# A nanobody against a Magnetospirillum STAS domain

A single tyrosine stands out among the aliphatic and acidic side chains on one helical face of the target, a STAS domain-containing protein from Magnetospirillum. The binder is a 122-residue nanobody modelled against that face. All structures and binding effects described here come from computation, and none is an experimental result.

Target sequence: MQYKVQNDGNIALVVLEGQLDFSANDTFEKLLDTLKSSKPAKLVFDLSGLTTIDSVGLGLLYIASEDLQGVPVVLRNPQGYVARLLDLTDASKMFQIERM

Starting nanobody: QVQLVESGGGSAQPGGSLRLSCAVSGSILFIVTLGWFRQAPGKQRELVARISVMDGIINYADSVKGRFTISRDNGWNTVYLQSNSLKPEDSAVYYCNVKAFVRGKRSPYDYWGQGTQVTVSS

Predicted complex (target, then binder):
């Protein structure tokens, strides 16, 4: 998994690429430290470059909200297989999902 | 803290059945998997059955396929193992397992119950 963080005012836009699964754990932890330092008011994960996600990956997105003390988390532009998995798991109960 | 409490173990004759239950509680934020492992004396702990929460996929050990059925309640507070057509080689301590994210940790970990003994007479 690779990521870029783009700050737009108090919004942190995180562009994710590749696989969000158990192998991403160490990389995601570093991402959370970066986000915690910037103290955003809103967190957006752009999923357009994400090819896979599993239960661990979904749990990591949930932990991001908890680690940032309930900062709103938006999942943006999931594609293909990732979009179908998010729909199947009813992830909209845990996250706001945007399609643009 | 995560707490797992197994019940339903005991003695059975070959061909008999037992239903195991595990109550799951504690400071769980997100469950990754729920399942059952077992350990016979002198052997390593082995997977029996496991459910992945995200997609509902169930994995069984080859040795129990067609005989054991794992299930759970809607809230993921209880996991069950219906163990049919029991054999002496099924004798073991059965452990409930959850892999989960808990409050205060950034990685998922495995949590285990104390175990319940299943003994199938030879």
């Amino acid at each position: 998994m690779q990521y870029k963080v783009q700050n737009d005012g108090n919004i942190a836009l995180v562009v994710l690429e590749g696989q969000l699964d158990f192998s991403a754990n160490d990389t995601f932890e570093k991402l959370l430290d970066t986000l915690k330092s910037s103290k955003p008011a809103k967190l957006v994960f752009d999923l357009s470059g994400l090819t896979t996600i599993d239960s661990v990956g979904l749990g990591l997105l949930y932990i991001a909200s908890e680690d940032l003390q309930g900062v709103p988390v938006v999942l943006r532009n999931p594609q293909g297989y990732v979009a179908r998995l998010l729909d199947l798991t009813d992830a909209s109960k845990m996250f706001q999902i945007e399609r643009m | 803290q995560v707490q797992l409490v197994e019940s339903g173990g005991g003695s059975a004759q070959p061909g008999g059945s037992l239903r195991l239950s595990c109550a799951v509680s504690g400071s769980i934020l997100f469950i990754v998997t729920l399942g059952w492992f077992r350990q016979a004396p002198g052997k390593q702990r082995e997977l029996v059955a496991r459910i992945s929460v995200m997609d509902g996929i169930i994995n069984y050990a080859d040795s129990v396929k067609g005989r054991f059925t794992i299930s759970r309640d809607n809230g993921w507070n209880t996991v069950y193992l219906q163990s049919n057509s029991l054999k002496p080689e099924d004798s073991a301590v059965y452990y409930c397992n959850v892999k989960a994210f808990v409050r205060g940790k950034r990685s998922p970990y495995d949590y285990w119950g104390q175990g319940t003994q299943v003994t199938v007479s030879s």

Numbering runs sequentially along each chain, without an antibody numbering scheme. Each round mutates the current lead, the best nanobody so far, and is judged against it.

## CDR2 and target Ser55

Round 1 changes serine 52 to aspartate in CDR2, where the serine hydrogen bonds to target Ser55. Predicted affinity increases sharply, and this becomes the current lead. Asp52 keeps the bond, while binder Pro108 gains contact with target Phe22. A charged carboxylate may accept a hydrogen bond more strongly than a hydroxyl does.

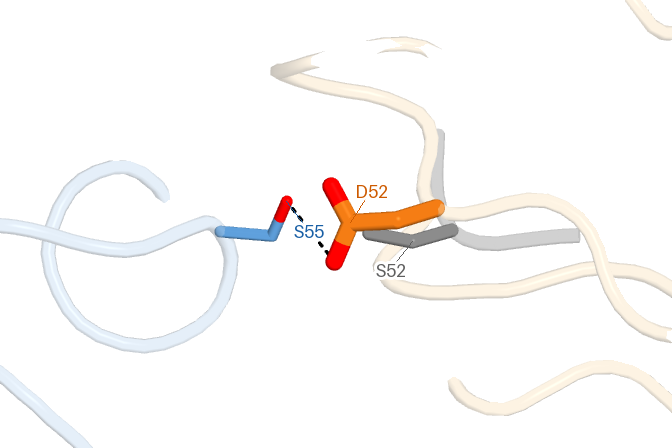
Serine 52 to aspartate beside target Ser55, with the old side chain in gray, the new one in orange and the target in blue. Here and below, any dashes link polar atoms that lie close in one sampled model; a bond that most other predictions lack is treated as absent in the text.

## CDR3 and the helical face

Round 2 combines aspartate 55 to serine, phenylalanine 101 to threonine and arginine 106 to lysine. The aspartate only grazes target Leu85, while the phenylalanine covers target Val56, Gly59, Leu60 and Ile63. The arginine lies against target Glu29, Leu32 and Ile63 and forms salt bridges with Asp33 and Asp67, near the like charge of Lys36. Predicted affinity decreases steeply. The variant cannot be placed reliably, so blame is hard to assign, though both CDR3 mutations alter well-connected residues.

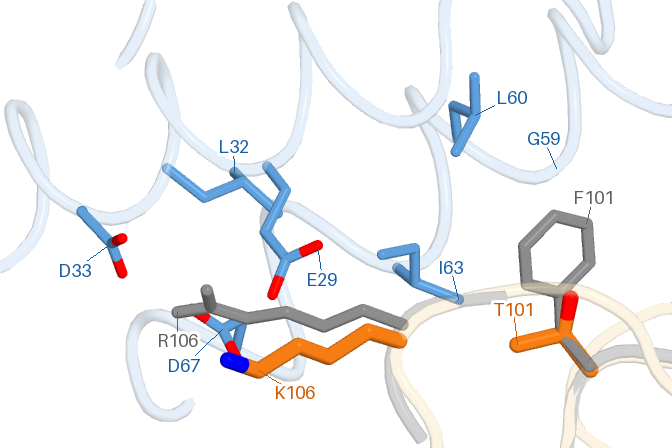
Arginine 106 to lysine and phenylalanine 101 to threonine, overlaid on the earlier pose near target Asp33, Gly59, Ile63 and Asp67.

Round 3 changes valine 32 to isoleucine, serine 107 to glycine and proline 108 to glutamate. On the target, the valine touches Ser55 and Val56, the serine hydrogen bonds to Asn25, and the proline meets Phe22 and Val56. The result is a large decrease in predicted affinity, with no dependable binding geometry. Adding glycine while removing proline may loosen CDR3, and glutamate is a poor match for nonpolar neighbors.

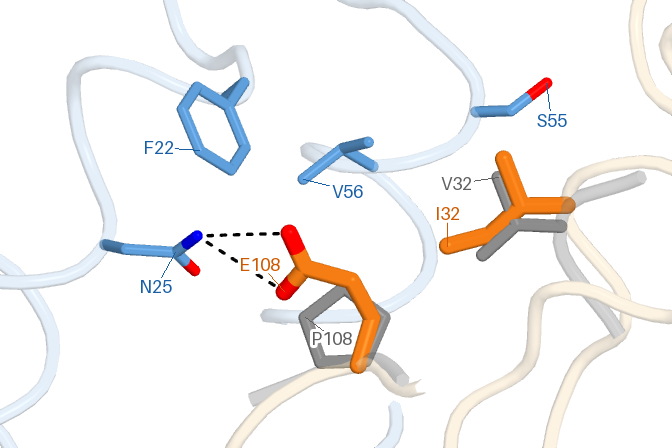
Proline 108 to glutamate and valine 32 to isoleucine, with target Phe22, Asn25, Ser55 and Val56.

Round 4 makes one mutation, arginine 106 to asparagine, at the residue bridging target Asp33 and Asp67. Predicted affinity decreases greatly, and the placement of the nanobody becomes uncertain. Asparagine is short and neutral, so it probably cannot replace either the salt bridges or the contact along the arginine's long stem.

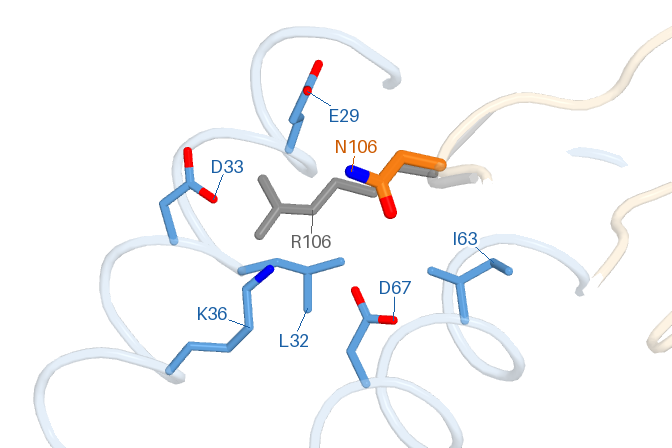
Arginine 106 to asparagine among target Glu29, Leu32, Asp33, Lys36 and Asp67.

Round 5 brings leucine 29 to phenylalanine, valine 53 to tyrosine and phenylalanine 101 to valine. The leucine rests on target Tyr62 and Glu66, the valine skims target Ser55, and the phenylalanine covers the patch around target Gly59. Predicted affinity decreases. The nanobody shifts, its new aromatics make only glancing contact, and Val101 reaches just Val56 and Gly59 of the target. Binder Asp52 loses its hydrogen bond, and binder Arg103 trades target Glu66 for Asp67. Shrinking residue 101 may contribute to this rearrangement.

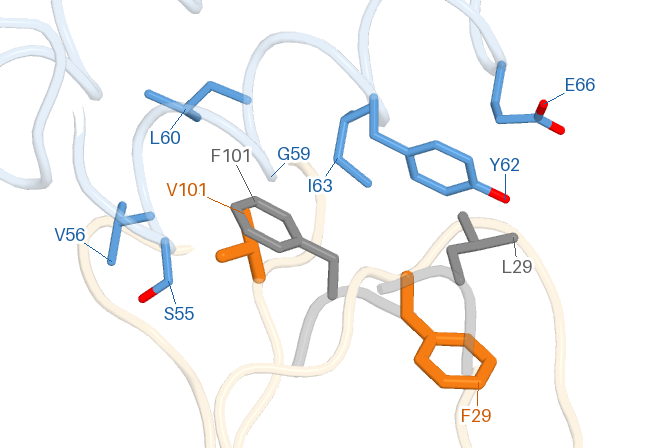
Phenylalanine 101 to valine and leucine 29 to phenylalanine, with target Val56, Gly59, Tyr62, Ile63 and Glu66.

## The leucine-rich patch and the acidic patch

Round 6 pairs methionine 54 to phenylalanine with lysine 105 to arginine. The methionine contacts target Asp54, Ser55, Leu58, Leu85 and Thr89, with a backbone hydrogen bond to Ser55; the lysine has no lasting partner. Predicted affinity increases, and both mutations are carried forward. Phe54 drops the backbone bond but keeps those neighbors and adds target Leu86, while Arg105 only brushes target Ile63. Fuller coverage of the leucines is the likelier explanation, although neither mutation is tested alone.

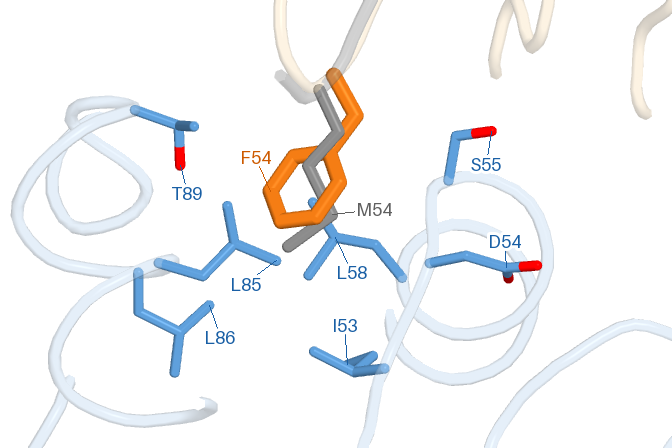
Methionine 54 to phenylalanine near target Ser55, Leu58, Leu85, Leu86 and Thr89.

Round 7 changes phenylalanine 30 to aspartate, phenylalanine 54 to histidine and arginine 106 to lysine. The first ring lies on target Leu58, Gly59, Tyr62 and Met94, the second on the leucine-rich patch, and the arginine between target Asp33 and Asp67. A steep decrease in predicted affinity follows, and no trustworthy pose emerges. Polar groups on these greasy surfaces would plausibly shed water without gaining a partner.

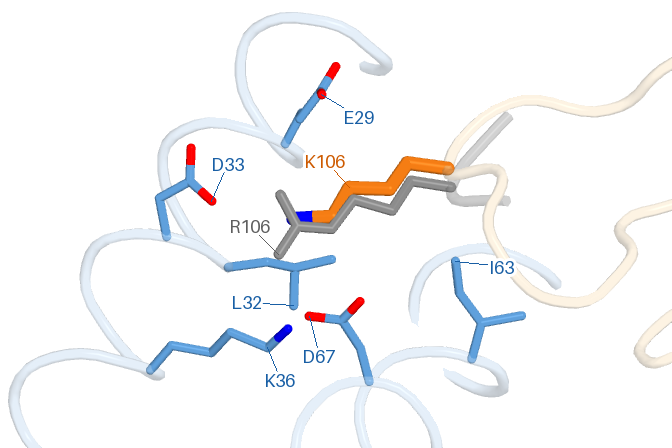
Arginine 106 to lysine, superimposed on the earlier pose beside target Asp33, Lys36 and Asp67.

Round 8 takes phenylalanine 30 to methionine and arginine 106 to lysine, affecting the same contacts around target Tyr62 and Asp33. Predicted affinity decreases heavily, again with an unresolved pose. Both mutations preserve broad chemical character, so shape may matter: methionine lacks a flat ring, and lysine lacks arginine's wide hydrogen-bonding head. Either could be responsible.

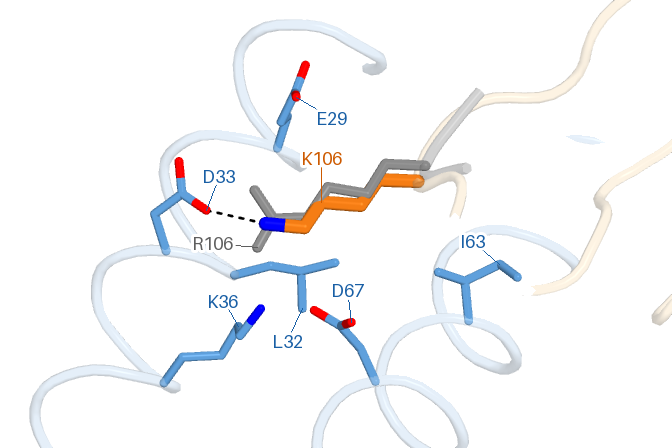
Arginine 106 to lysine, with target Glu29, Leu32, Asp33 and Asp67.

Round 9 changes arginine 103 to histidine and arginine 106 to tyrosine. The former pairs with target Glu66, the latter with target Asp33 and Asp67. Predicted affinity decreases by a wide margin. His103 hardly reaches Glu66, whereas Tyr106 lies against target Glu29, Leu32 and Ile63 and hydrogen bonds to Lys36 and Asp67. These neutral contacts apparently cannot make up for the lost salt bridges.

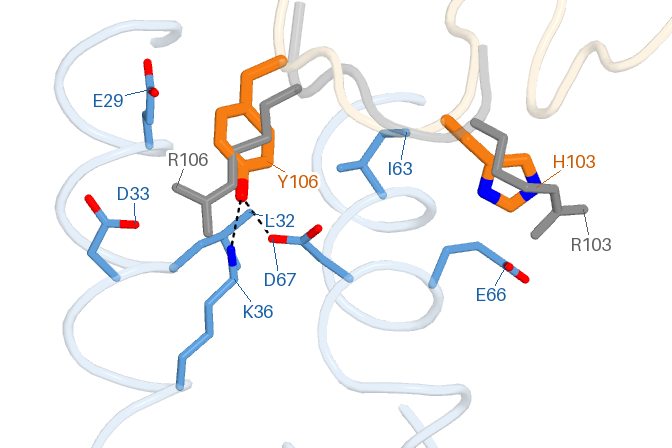
Arginine 106 to tyrosine and arginine 103 to histidine, near target Asp33, Lys36, Glu66 and Asp67.

Round 10 combines phenylalanine 54 to methionine, on the leucine-rich patch, with serine 107 to glycine, at the hydrogen bond to target Asn25. The decrease in predicted affinity is large. Met54 misses target Leu86 and binder Phe30 slips off target Met94, but Gly107 still bonds to Asn25 through its backbone. Such modest changes do not fully explain the drop; loop flexibility may contribute.

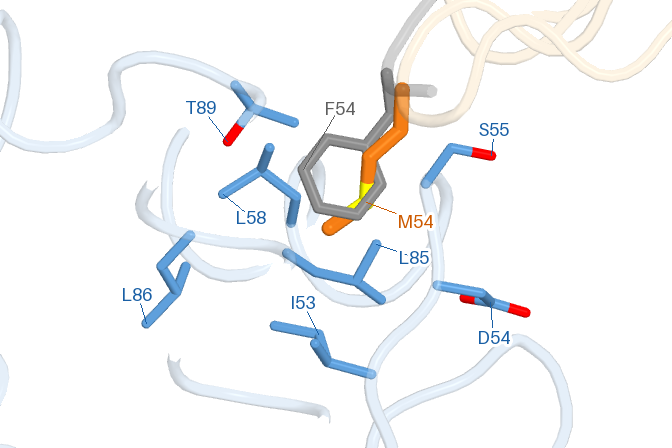
Phenylalanine 54 to methionine, with target Leu58, Leu85, Leu86 and Thr89.

## The surface around target Gly59 and Val56

Round 11 changes only phenylalanine 101 to leucine, replacing the ring over target Val56, Gly59, Leu60 and Ile63. Predicted affinity decreases sharply. The pose moves, Leu101 ends up against target Tyr62, and binder Leu29 loses target Ile63 and Glu66. Glycine leaves a shallow space on a helix, which a flat ring probably fills better than a branched side chain.

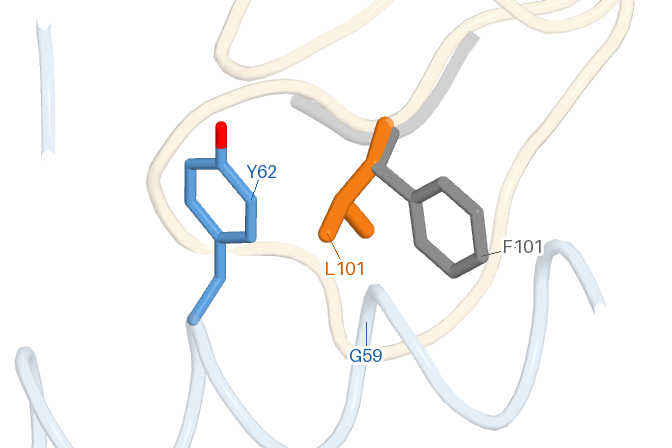
Phenylalanine 101 to leucine near target Gly59 and Tyr62, with the old binder laid onto the new pose.

Round 12 tries aspartate 52 to serine and proline 108 to glutamate. The aspartate bonds to target Ser55, and the proline touches target Phe22 and Val56. Predicted affinity shows a major decrease, and the complex has no well-defined arrangement. Undoing round 1 is a likely cost, which obscures the glutamate's own effect.

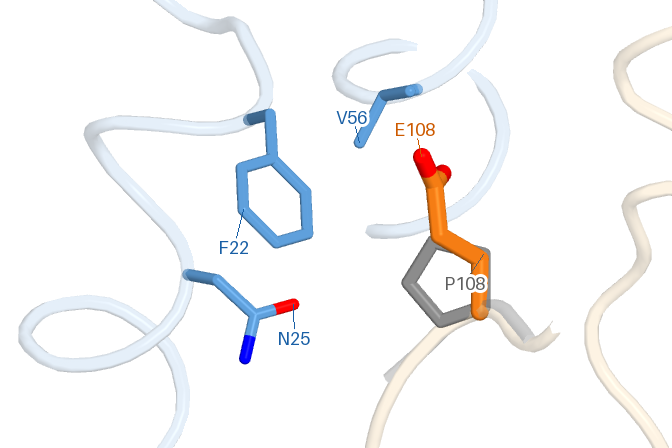
Proline 108 to glutamate, overlaid on the earlier pose with target Phe22, Asn25 and Val56.

## Around target Asn25 and Leu58

Round 13 changes valine 32 to isoleucine and serine 107 to arginine; these contact target Ser55 and Asn25, respectively. Predicted affinity increases, making this the current lead. Ile32 also reaches target Val56, and Arg107 lies along Asn25 to form salt bridges with target Asp26 and Glu29. Binder Pro108 loses its contacts. The new charge pairing is an appealing explanation, but the isoleucine may share the credit.

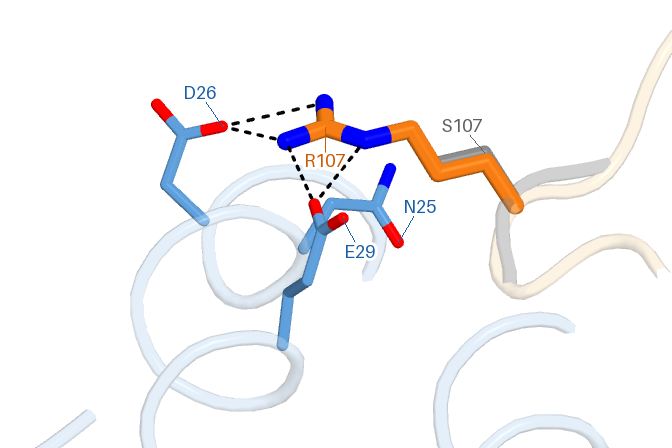
Serine 107 to arginine beside target Asn25, Asp26 and Glu29.

Round 14 pairs leucine 29 to isoleucine with phenylalanine 54 to methionine. The leucine touches target Ile63 and Glu66, and the phenylalanine sits by target Leu58, Leu85 and Thr89. Here predicted affinity decreases. Ile29 adds target Tyr62 and Met54 keeps the ring's neighbors, so the contacts offer no explanation. The direction does agree with rounds 6 and 10, where the design with Phe54 also comes out ahead.

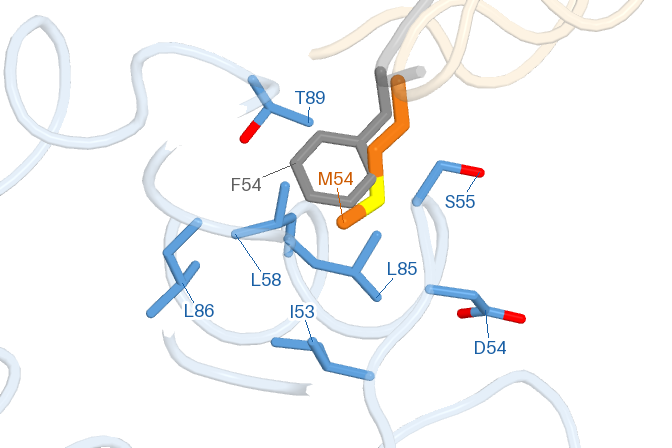
Phenylalanine 54 to methionine, with target Asp54, Ser55, Leu58, Leu85 and Thr89.

Round 15 changes aspartate 52 to serine and arginine 107 to alanine, at the hydrogen bond to target Ser55 and the salt bridges to target Asp26 and Glu29. Predicted affinity decreases greatly. Ser52 and Ala107 only skim target Ser55 and Asn25, respectively. Losing polar anchors in both loops probably accounts for the drop.

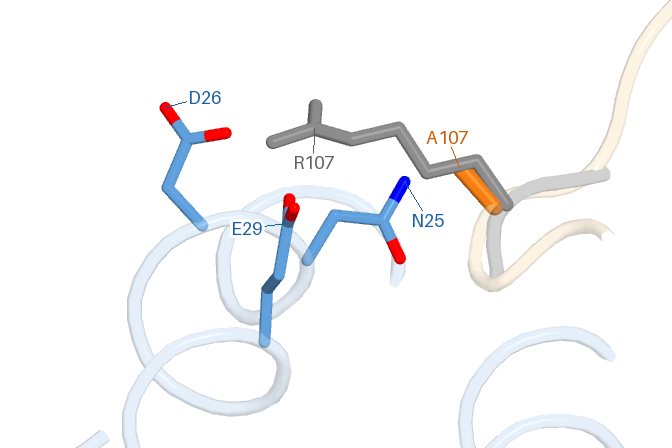
Arginine 107 to alanine facing target Asn25, Asp26 and Glu29.

## The CDR2 tip and target Thr89

Round 16 makes the mutations isoleucine 31 to valine, threonine 33 to asparagine and aspartate 55 to leucine. The first two residues have no consistent target contact, and the aspartate grazes target Thr89. Predicted affinity increases, and all three enter the current lead. Leu55 settles against target Leu85, while binder Phe54 leaves target Asp54, Ser55 and Leu85 and gains Met94. Replacing a charge with a hydrophobe plausibly suits this patch. Val31 and Asn33 remain off the target, though they could act indirectly.

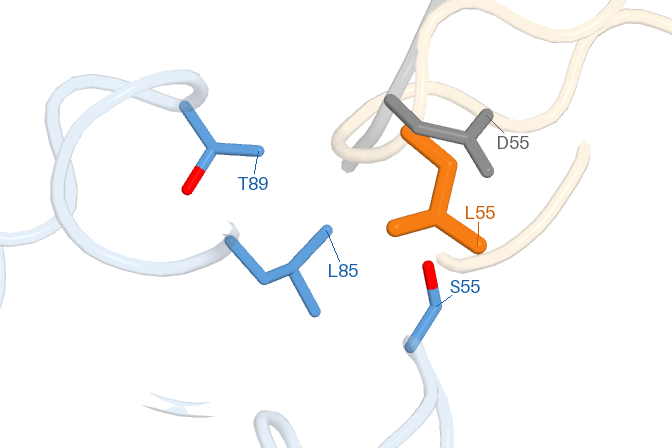
Aspartate 55 to leucine, with target Ser55, Leu85 and Thr89.

Round 17 combines phenylalanine 54 to leucine with arginine 107 to phenylalanine. The original ring contacts target Leu58, Thr89 and Met94, and the arginine pairs with target Asp26 and Glu29. Predicted affinity suffers a large decrease. Leu54 exchanges Met94 for target Asp90 and Ala91, and Phe107 rests on target Asn25 and Glu29 without salt bridges. The missing charge is a likely cause, perhaps compounded by the smaller residue 54.

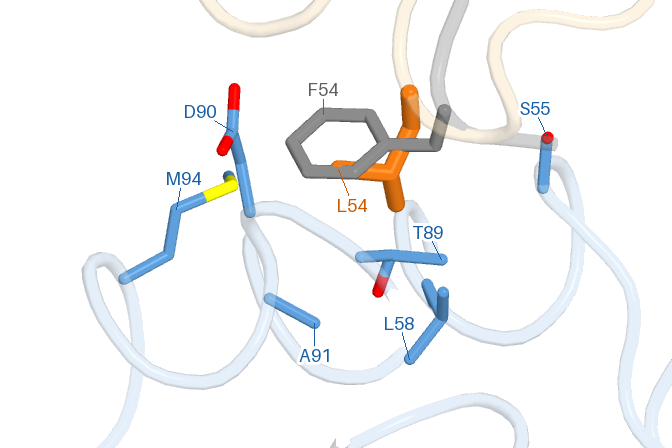
Phenylalanine 54 to leucine among target Leu58, Thr89, Asp90, Ala91 and Met94.

Round 18 changes phenylalanine 54 to tyrosine, adding a hydroxyl to the ring against target Leu58, Thr89 and Met94. Predicted affinity is essentially unchanged, and the current lead stays. Tyr54 keeps Met94 and trades the others for target Ala91, suggesting that an aromatic ring has some freedom here.

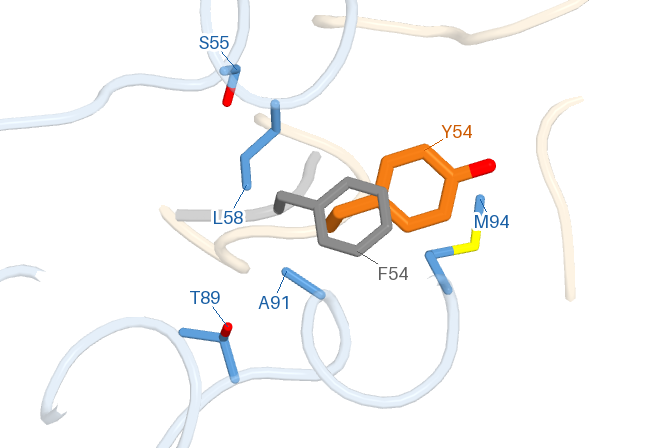
Phenylalanine 54 to tyrosine, with target Leu58, Thr89, Ala91 and Met94.

Round 19 joins phenylalanine 54 to tyrosine, beside target Leu58, Thr89 and Met94, with leucine 55 to phenylalanine, beside target Leu85. Predicted affinity holds about level, so neither is kept. Tyr54 touches Thr89 and Met94, while Phe55 spreads across target Asp54, Ser55, Leu58, Leu85 and Thr89. Wider contact brings no evident benefit, perhaps because the two positions share one patch.

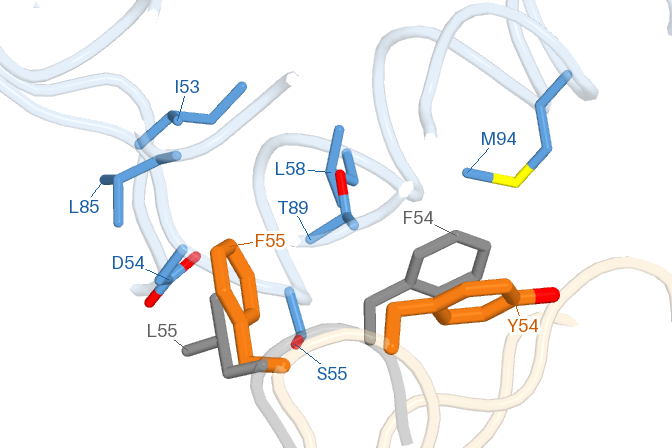
Phenylalanine 54 to tyrosine and leucine 55 to phenylalanine, near target Ser55, Leu58, Leu85, Thr89 and Met94.

## The whole interface

The best design is that of round 16, with a confidently modelled interface and a large increase in predicted affinity over the start. It carries Val31, Ile32, Asn33, Asp52, Phe54, Leu55, Arg105 and Arg107.

Final nanobody: QVQLVESGGGSAQPGGSLRLSCAVSGSILFVINLGWFRQAPGKQRELVARIDVFLGIINYADSVKGRFTISRDNGWNTVYLQSNSLKPEDSAVYYCNVKAFVRGRRRPYDYWGQGTQVTVSS

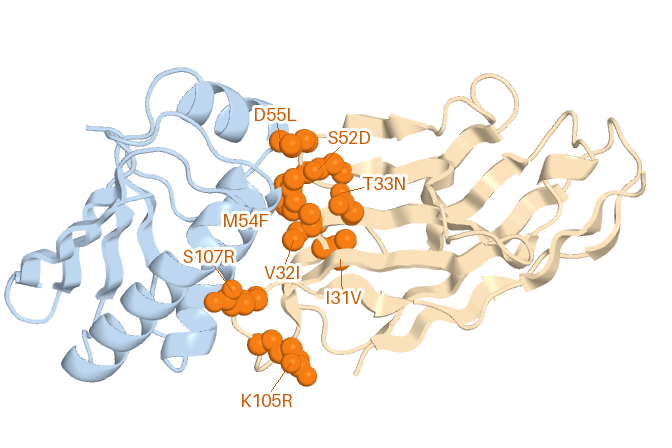
The final complex, with the target in pale blue, the binder in pale orange and side chains that differ from the start as orange spheres.

The predictions favor a hydrophobic center flanked by positive charge. The clearest evidence, from single mutations, supports binder Phe101 over target Gly59, Leu60 and Ile63, binder Arg106 between target Asp33 and Asp67, and binder Asp52 at target Ser55.

Combined mutations also favor binder Arg107 at target Asp26 and Glu29, and binder Arg103 at target Glu66. The nonpolar surface around target Leu58, Tyr62, Leu85 and Met94 appears to suit phenylalanine at binder position 30, phenylalanine or tyrosine at 54, and leucine or phenylalanine at 55. Binder Leu29 and Ile32 complete the cover at target Ile63 and Val56.

The predictions argue against smaller side chains at binder position 101, neutral replacements for the arginines facing acidic residues, and polar groups on the hydrophobic center. Even lysine at 106 deserves caution: every variant carrying it has much lower predicted affinity, although it is never tested alone.